# Substitutions in an antibody Fv against a LeuA allosteric domain protein

The starting design is an antibody Fv modelled against a Terrabacteria group protein containing the allosteric (dimerisation) domain of 2-isopropylmalate synthase LeuA.

Target: MGMMARLRVAGVRVERTPGRVAVSVNLLHNDTMLSARVERPAGESAGVQVAAEAAVEAVRKAAAPGTAFTLQRASSHLVSAGPAVVAHIVVETPRGQEHLVGSALGRGGPLEDAAVAAVVDAVDRRLAWLLRR

Starting design: VH: EVQLVQSGAEVKKPGSSVKVSCKASGYTLDNVNVSWVRQAPGQGLEWMGEISTGKGTTYYAQKFQGRVTITADESTSTAYMELSSLRSEDTAVYYCARELPETGILLGYWGQGTLVTVSS VL: NFMLTQPHSVSESPGKTVTISCTRSSGSIKSSYVQWYQQRPGSAPTTVIYRNSKRPSGVPDRFSGSIDSSSNSASLTISGLKTEDEADYYCQSFDSSTDSSVFGGGTKLTVL

Folding the sequences together gives this model.
């Protein structure tokens, strides 16, 4: 039986309290929900970075054996279609280190959603190697 | 301890096919990569391909693309390598090797090898 | 695929140190991890170094591995040579552009 690996955003929730931001991420990997929550002190770009961190944390829960993900940076950029988020992830595997880059447009919604989508975009091309079944 | 036990030596004619088996004892082949590596007499190691068991994804060295098929049967903990259109230069010892992903070792357990001799 | 070039043979006396080189022909040696295998006559290979410099359990600490970006090469160093170290040694690395493993040509180590 051949199976296609799949990774999709199932939900993003942002909670803001005085001086703090927390992002909860749900990813659907095949039929398994991967969930993570990251909370950090508030700052100008903290929401995008925290969202990307939560997405990477959720991805780690399905990491293939010997595979480790590190978010290097998530940042917003203005492109002709509006704001976009670029995520840069370094992946350590038994075969070596890979640099993954993903992006997503904001499309008028919260940039935290785009940050999570950018992380998923970065991982998407290598799903079969990077995530367990 | 994991052991990989391969099928016995074979003598084949040019143009035929060979299928070598590799059975894991003591453990199932579950979500690990199994590679096939050959060594012609007096020569070095040559990677032929691998299968990611459970996922079923296969990768083949370009030199063998179209002639090699790697499969696995998880219910019997056995991997297979089939090489078709055999030539005399395919005479070699064929090894299977399994990764130890929890340590990051790629070819950590090796079978004993299977000599395949191709002669007229 | 890139090639990994090793010397055909090296020799050294017991108690001395030998270094076996493994030079990558294209792309950076740092882009994938390098493994080293020992193969004694009549036996399957065994891993002596993985992930450039790590030793599996049971491999003596006189075996060490390293990477040199300036020469685009990896090295296996064996100190305190013993006659039991006489074997063939292969480096290996992964080519992510073709999703395939590449072995070096192998080096016969003779301990005189």
């Amino acid at each position: 039986m051949g199976m296609m690996a799949r990774l999709r955003v199932a939900g993003v929730r942002v909670e803001r309290t005085p001086g703090r931001v927390a992002v909860s991420v749900n990813l659907l990997h095949n039929d398994t929900m991967l969930s993570a929550r990251v909370e950090r002190p508030a700052g100008e770009s903290a929401g995008v970075q925290v969202a990307a961190e939560a997405a990477v944390e959720a991805v780690r829960k399905a990491a293939a054996p010997g595979t480790a993900f590190t978010l290097q940076r998530a940042s917003s950029h203005l492109v002709s279609a509006g704001p976009a988020v670029v995520a840069h992830i370094v992946v350590e595997t038994p075969r070596g280190q890979e640099h993954l880059v993903g992006s997503a447009l904001g499309r008028g919604g919260p940039l935290e959603d785009a940050a999570v989508a950018a992380v998923v975009d970065a991982v998407d091309r290598r799903l079969a190697w990077l995530l367990r079944r | 301890e994991v052991q990989l036990v391969q099928s016995g030596a074979e003598v084949k004619k040019p143009g035929s096919s060979v299928k070598v088996s590799c059975k894991a004892s003591g453990y199932t082949l579950d979500n690990v990569n199994v590679s096939w590596v050959r060594q012609a007499p007096g020569q070095g190691l040559e990677w032929m391909g691998e299968i990611s068991t459970g996922k079923g994804t296969t990768y083949y060295a370009q030199k063998f693309q179209g002639r090699v098929t790697i499969t696995a049967d998880e219910s019997t903990s056995t991997a297979y390598m089939e090489l078709s259109s055999l030539r005399s230069e395919d005479t070699a010892v064929y090894y299977c090797a399994r990764e130890l992903p929890e340590t990051g070792i790629l070819l950590g357990y090796w079978g004993q090898g299977t000599l395949v001799t191709v002669s007229s | 695929n890139f090639m990994l070039t090793q010397p055909h043979s090296v020799s050294e006396s017991p108690g001395k140190t030998v270094t076996i080189s493994c030079t990558r022909s294209s792309g950076s040696i740092k882009s994938s991890y390098v493994q080293w295998y020992q193969q004694r006559p009549g036996s399957a290979p065994t891993t002596v170094i993985y992930r450039n410099s790590k030793r599996p359990s049971g491999v003596p600490d006189r075996f060490s591995g390293s990477i040199d970006s300036s020469s685009n090469s990896a090295s296996l160093t064996i100190s305190g040579l013993k006659t039991e170290d006489e074997a063939d040694y292969y480096c290996q690395s992964f080519d992510s552009s073709t999703d395939s493993s590449v072995f070096g040509g192998g080096t016969k180590l003779t301990v005189l």

All structures and effects here are computed, and none is measured. Numbering is sequential along each chain. Antibody residues are labelled heavy or light, and all others belong to the target.

The Fv surrounds the target loop carrying Pro94 and Arg95. Heavy Glu50 forms a salt bridge with Arg95, while heavy Leu106, light Tyr33 and light Phe94 rest against the loop. Nearby, light Arg51 pairs with Glu92. Heavy Lys55, heavy Tyr59 and light Asp99 engage the target's C-terminal helix and tail.

Each variant is built on the incumbent, the best design so far, and compared with it.

## Light aspartate 99 to arginine

Q: What does reversing this CDR-L3 charge do?

A: Predicted binding is about the same, so the incumbent stays. The salt bridge with Arg126 gives way to neighbouring positive charges, but the arginine also lies against Trp129, which may offset the cost.

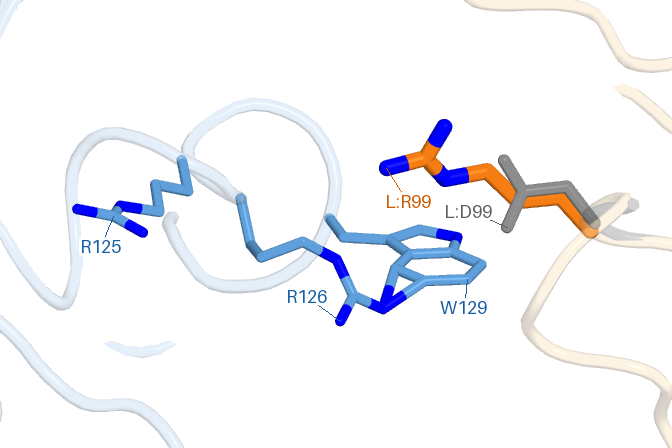
Light aspartate 99 (gray) to arginine (orange), with target Arg125, Arg126 and Trp129 (blue). Dashes in these pictures mark polar contacts in a single prediction; the description keeps to bonds found in a majority of the models.

## Heavy threonine 103 to leucine

Q: Does a more hydrophobic side chain matter here in CDR-H3?

A: The variant is a better predicted binder and becomes the incumbent. Neither residue has a lasting target contact. The backbone of heavy Gly54 gains a hydrogen bond to Arg133, so the effect may be indirect.

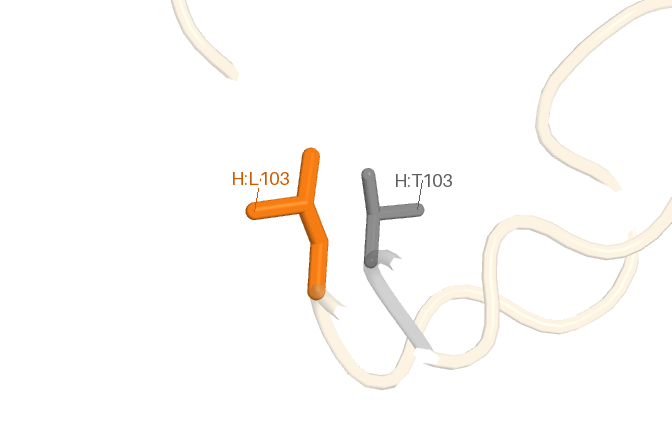
Heavy threonine 103 to leucine, with no target residue close enough to draw.

## Heavy glycine 104 to glutamate

Q: How does an acidic side chain fare at the next position?

A: It is predicted to weaken binding greatly and is discarded. The glycine only grazes Pro94, yet with glutamate the Fv cannot be placed reliably. The loop may need glycine's small size or backbone freedom.

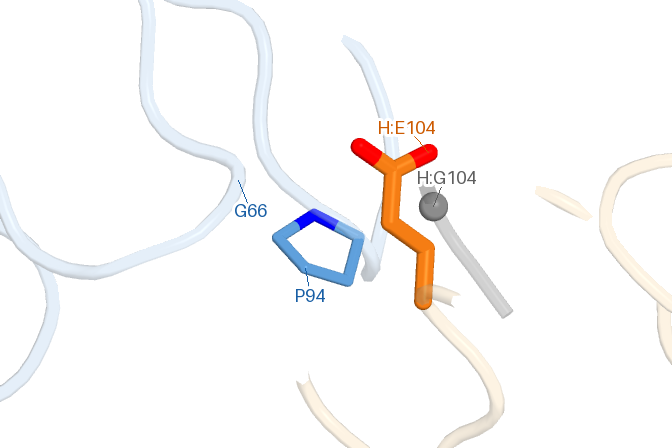
Heavy glycine 104 to glutamate, with target Gly66 and Pro94.

## Light arginine 51 to histidine

Q: What happens with histidine opposite Glu92?

A: This is a far poorer predicted binder, and arginine stays. Where the incumbent has a salt bridge with Glu92, the variant has no dependable binding arrangement. Histidine, shorter and mostly neutral, probably cannot supply the same reach or charge.

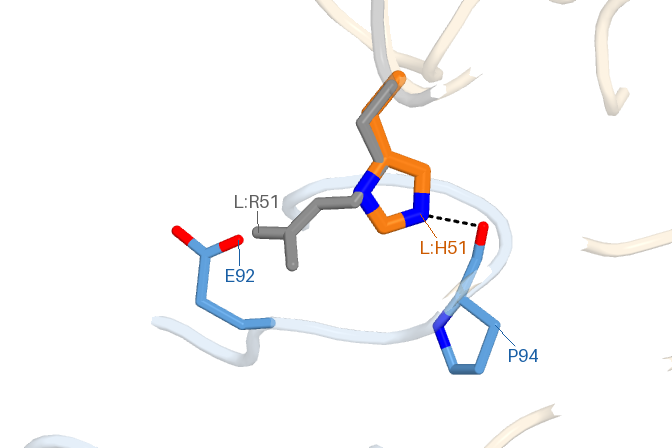
Light arginine 51 to histidine, with target Glu92 and Pro94.

## Heavy glutamate 50 to phenylalanine

Q: How does an aromatic ring compare with an acid beside Arg95?

A: The ring is predicted to weaken binding and is not kept. Phenylalanine cannot form glutamate's salt bridge with Arg95, a plausible cause, though the variant's placement is too uncertain to describe new contacts.

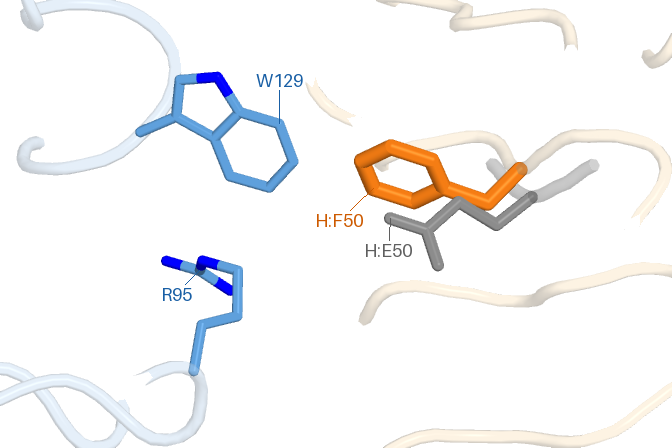
Heavy glutamate 50 to phenylalanine, with target Arg95 and Trp129.

## Heavy asparagine 31 to isoleucine

Q: What follows from making this CDR-H1 residue nonpolar?

A: A poorer predicted binder results, so asparagine remains. It sits against Pro65 and Arg132, whereas isoleucine holds no steady contact. Hydrogen bonds from heavy Gly54 to Arg133 and from heavy Lys55 to the Ala128 and Leu131 backbone also disappear, suggesting a looser hold on the target's C-terminal end.

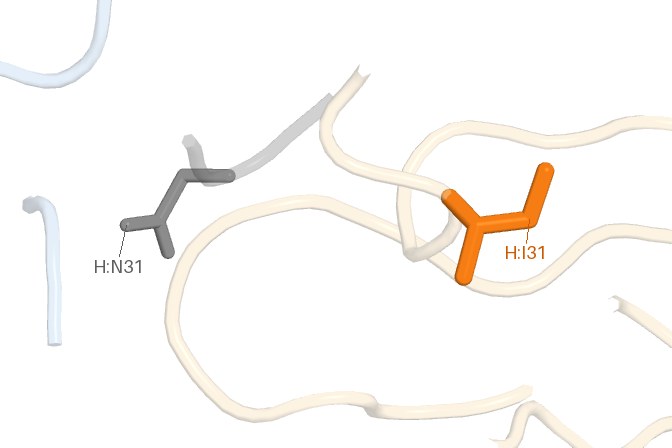
Heavy asparagine 31 to isoleucine, with the old binder overlaid on the new pose and no target residue near enough to draw.

## Heavy aspartate 30 to tyrosine, asparagine 33 to aspartate and proline 101 to glutamate

Q: How do these heavy-chain substitutions act together?

A: They are predicted to weaken binding sharply, and none is kept. In the incumbent, heavy Pro101 rests on Pro65, heavy Asp30 brushes Pro65 and Arg132, and heavy Asn33 brushes Arg95 and Trp129. The variant has no trustworthy placement. A charge may suit Pro65 poorly, but no single substitution can be blamed.

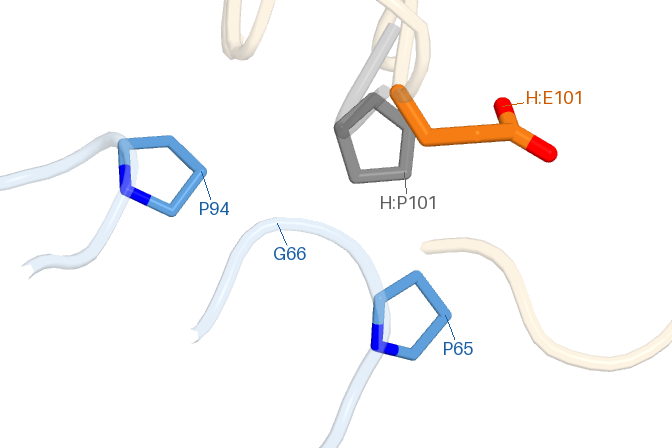
Heavy proline 101 to glutamate, overlaid on the earlier design's pose, with target Pro65, Gly66 and Pro94.

## Heavy proline 101 to leucine, light serine 32 to alanine and light phenylalanine 94 to leucine

Q: What do aliphatic replacements across both chains do?

A: They give a much poorer predicted binder, and the incumbent stands. Beforehand, heavy Pro101 meets Pro65, light Phe94 lies against Arg95 and Trp129, and light Ser32 skims Arg95 and Gly96. Afterwards the binding geometry is uncertain. Lost loop rigidity or aromatic packing could contribute, but their effects cannot be separated.

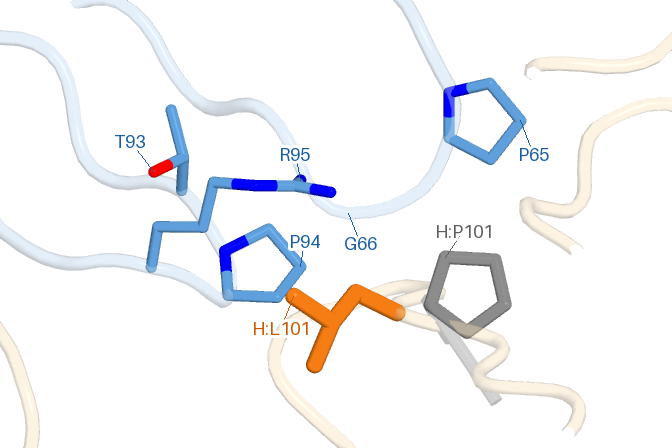
Heavy proline 101 to leucine, overlaid on the earlier design's pose, with target residues including Pro65, Pro94 and Arg95.

## Heavy lysine 55 to tyrosine

Q: How does tyrosine compare with lysine near the target's tail?

A: Tyrosine is predicted to strengthen binding and is carried forward. Lysine hydrogen-bonds to the Ala128 and Leu131 backbone and lies along Arg132 and Arg133. Tyrosine contacts Met3, Met4, Ala5, Ala128, Arg132 and Arg133, and hydrogen-bonds to His29 and Asn30. Its broad ring and polar tip appear to outweigh the loss of lysine's bonds and of a hydrogen bond between light Asp99 and Trp129.

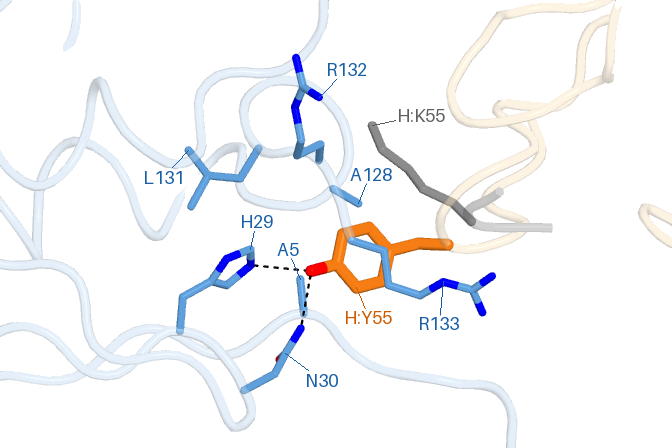
Heavy lysine 55 to tyrosine, with target residues including His29, Asn30, Ala128 and Arg132.

## Heavy leucine 106 to isoleucine

Q: Does the position of the side-chain branch matter?

A: Predicted binding is essentially unchanged, and leucine stays. Both isomers nestle against Pro94 and Arg95, apparently offering similar hydrophobic surface.

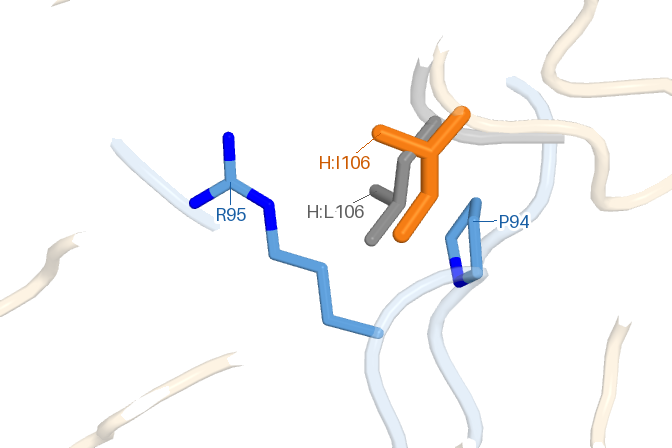
Heavy leucine 106 to isoleucine, with target Pro94 and Arg95.

## Heavy leucine 29 to glutamate, asparagine 33 to phenylalanine and leucine 103 to threonine

Q: What comes of changing CDR-H1 while restoring heavy Thr103?

A: The combination is a better predicted binder and the new incumbent. Heavy Asn33 only skims Arg95 and Trp129, whereas phenylalanine settles against Ala128 and Trp129. Heavy positions 29 and 103 lack steady contacts before and after.

Elsewhere, heavy Asn31 trades a hydrogen bond to the Arg133 backbone for bonds to the Ala128 and Leu131 backbone, and heavy Tyr55 exchanges Met3 and Met4 for Leu127. A closer fit to the helix is plausible, but no substitution earns the credit alone.

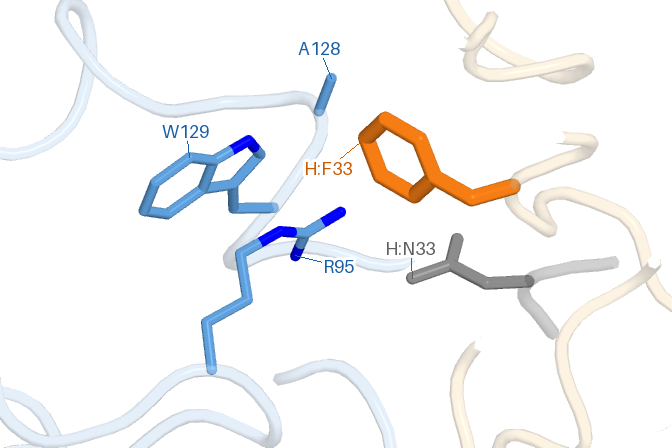
Heavy asparagine 33 to phenylalanine, with target Arg95, Ala128 and Trp129.

## Heavy threonine 53 to asparagine

Q: What does exchanging small polar residues in CDR-H2 do?

A: The exchange is predicted to weaken binding severely, so threonine remains. Neither residue steadily touches the target, but heavy Tyr55 loses its hydrogen bond to the Arg132 backbone. Threonine may help shape the loop, although the contacts hardly explain so large an effect.

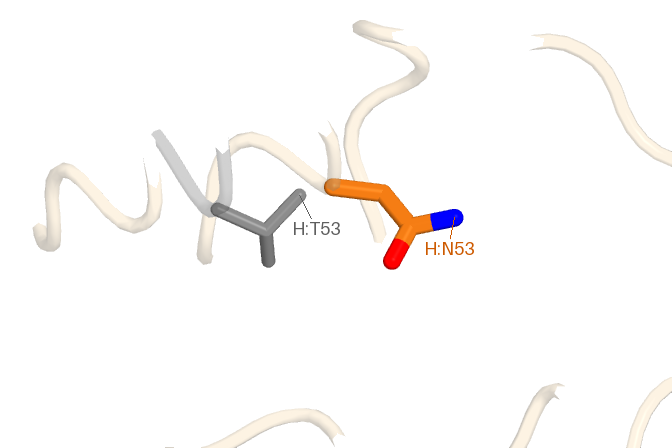
Heavy threonine 53 to asparagine, with no target residue within drawing range.

## Heavy tyrosine 55 to methionine

Q: How does a flexible hydrophobic side chain compare with the ring?

A: Methionine makes a far poorer predicted binder and is dropped. It keeps Leu127 and Ala128 and adds Ala5 and Leu131, but lacks tyrosine's packing against Arg132 and Arg133 and its hydrogen bonds to His29 and the Arg132 backbone. Heavy Asn31 also loses its bond to Ala128. Hydrophobic contact alone seems insufficient.

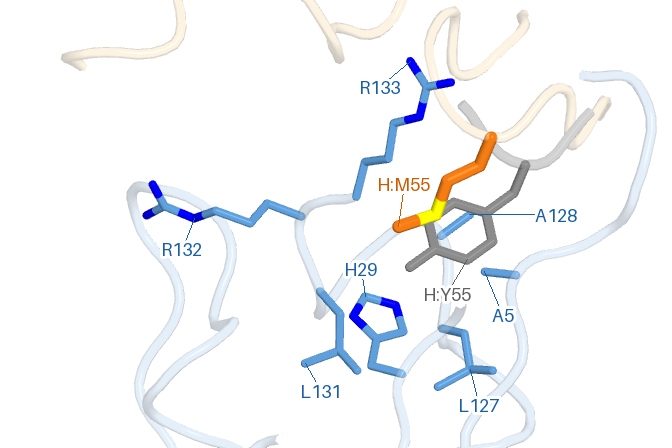
Heavy tyrosine 55 to methionine, with target residues including His29, Leu127, Ala128 and Arg132.

## Heavy tyrosine 55 to glutamine, heavy glutamate 99 to aspartate and light serine 32 to arginine

Q: What is the net effect of these polar replacements?

A: Together they are predicted to weaken binding greatly, and the incumbent holds. Glutamine touches Ala128 and Arg133 and bonds to the Leu131 backbone, but lacks tyrosine's contacts with His29, Leu127 and Arg132. Heavy position 99 loses its faint contact with Pro94, heavy Phe33 leaves Ala128, and light Phe94 leaves Trp129.

Where serine only grazes the target, light Arg32 lies against Arg95, bonds to the Gln97 backbone and forms a salt bridge with Glu98, though it nears the like-charged Arg126. Light Arg51 regains its bridge with Glu92. These gains apparently fail to cover the losses, and individual effects remain unresolved.

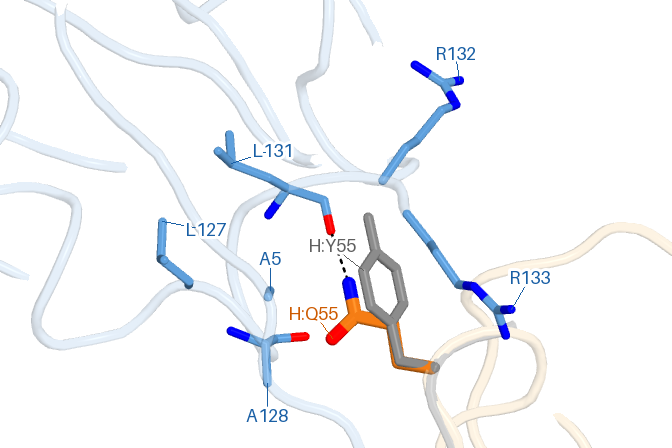
Heavy tyrosine 55 to glutamine, with the old binder overlaid on the new pose and target residues including Ala128, Leu131 and Arg133.

## What the target wants from a binder

The best design overall differs from the start by heavy leucine 29 to glutamate, heavy asparagine 33 to phenylalanine and heavy lysine 55 to tyrosine. It is a far better predicted binder than the start, with an interface modelled at moderate confidence.

Final design: VH: EVQLVQSGAEVKKPGSSVKVSCKASGYTEDNVFVSWVRQAPGQGLEWMGEISTGYGTTYYAQKFQGRVTITADESTSTAYMELSSLRSEDTAVYYCARELPETGILLGYWGQGTLVTVSS VL: NFMLTQPHSVSESPGKTVTISCTRSSGSIKSSYVQWYQQRPGSAPTTVIYRNSKRPSGVPDRFSGSIDSSSNSASLTISGLKTEDEADYYCQSFDSSTDSSVFGGGTKLTVL

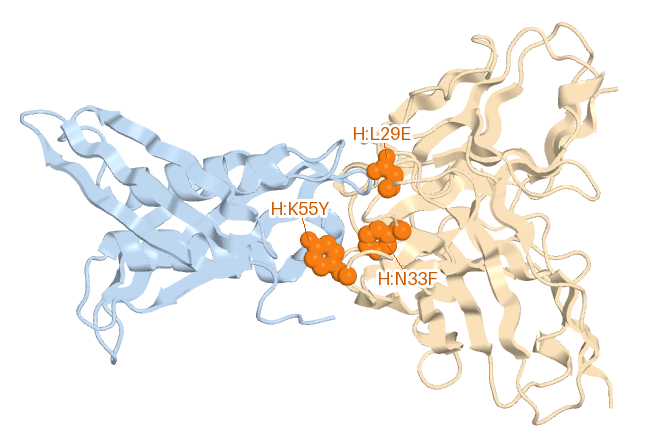
The final complex, with the target pale blue, the binder pale orange and side chains that differ from the start as orange spheres.

Around the Pro94 and Arg95 loop, the predictions favor an acid at heavy 50 and either leucine or isoleucine at heavy 106, alongside the rings of light Tyr33 and light Phe94. Heavy Pro101 covers Pro65. Arginine is preferred to histidine at light 51, although in the final model it bonds to the Gly66 backbone instead of Glu92.

At the helix and tail, they favor tyrosine at heavy 55, which combines packing with hydrogen bonds, and asparagine at heavy 31 to engage the target backbone. Heavy Phe33, tested only in combination, joins heavy Tyr59 against Trp129. Heavy Glu74 pairs with Arg133 and light Asp99 with Arg126, though light 99 also tolerates arginine.

The predictions argue against nonpolar replacements at heavy 31, 50 and 55, and against disturbing heavy Thr53 or heavy Gly104, which appear to matter despite having little or no contact with the target.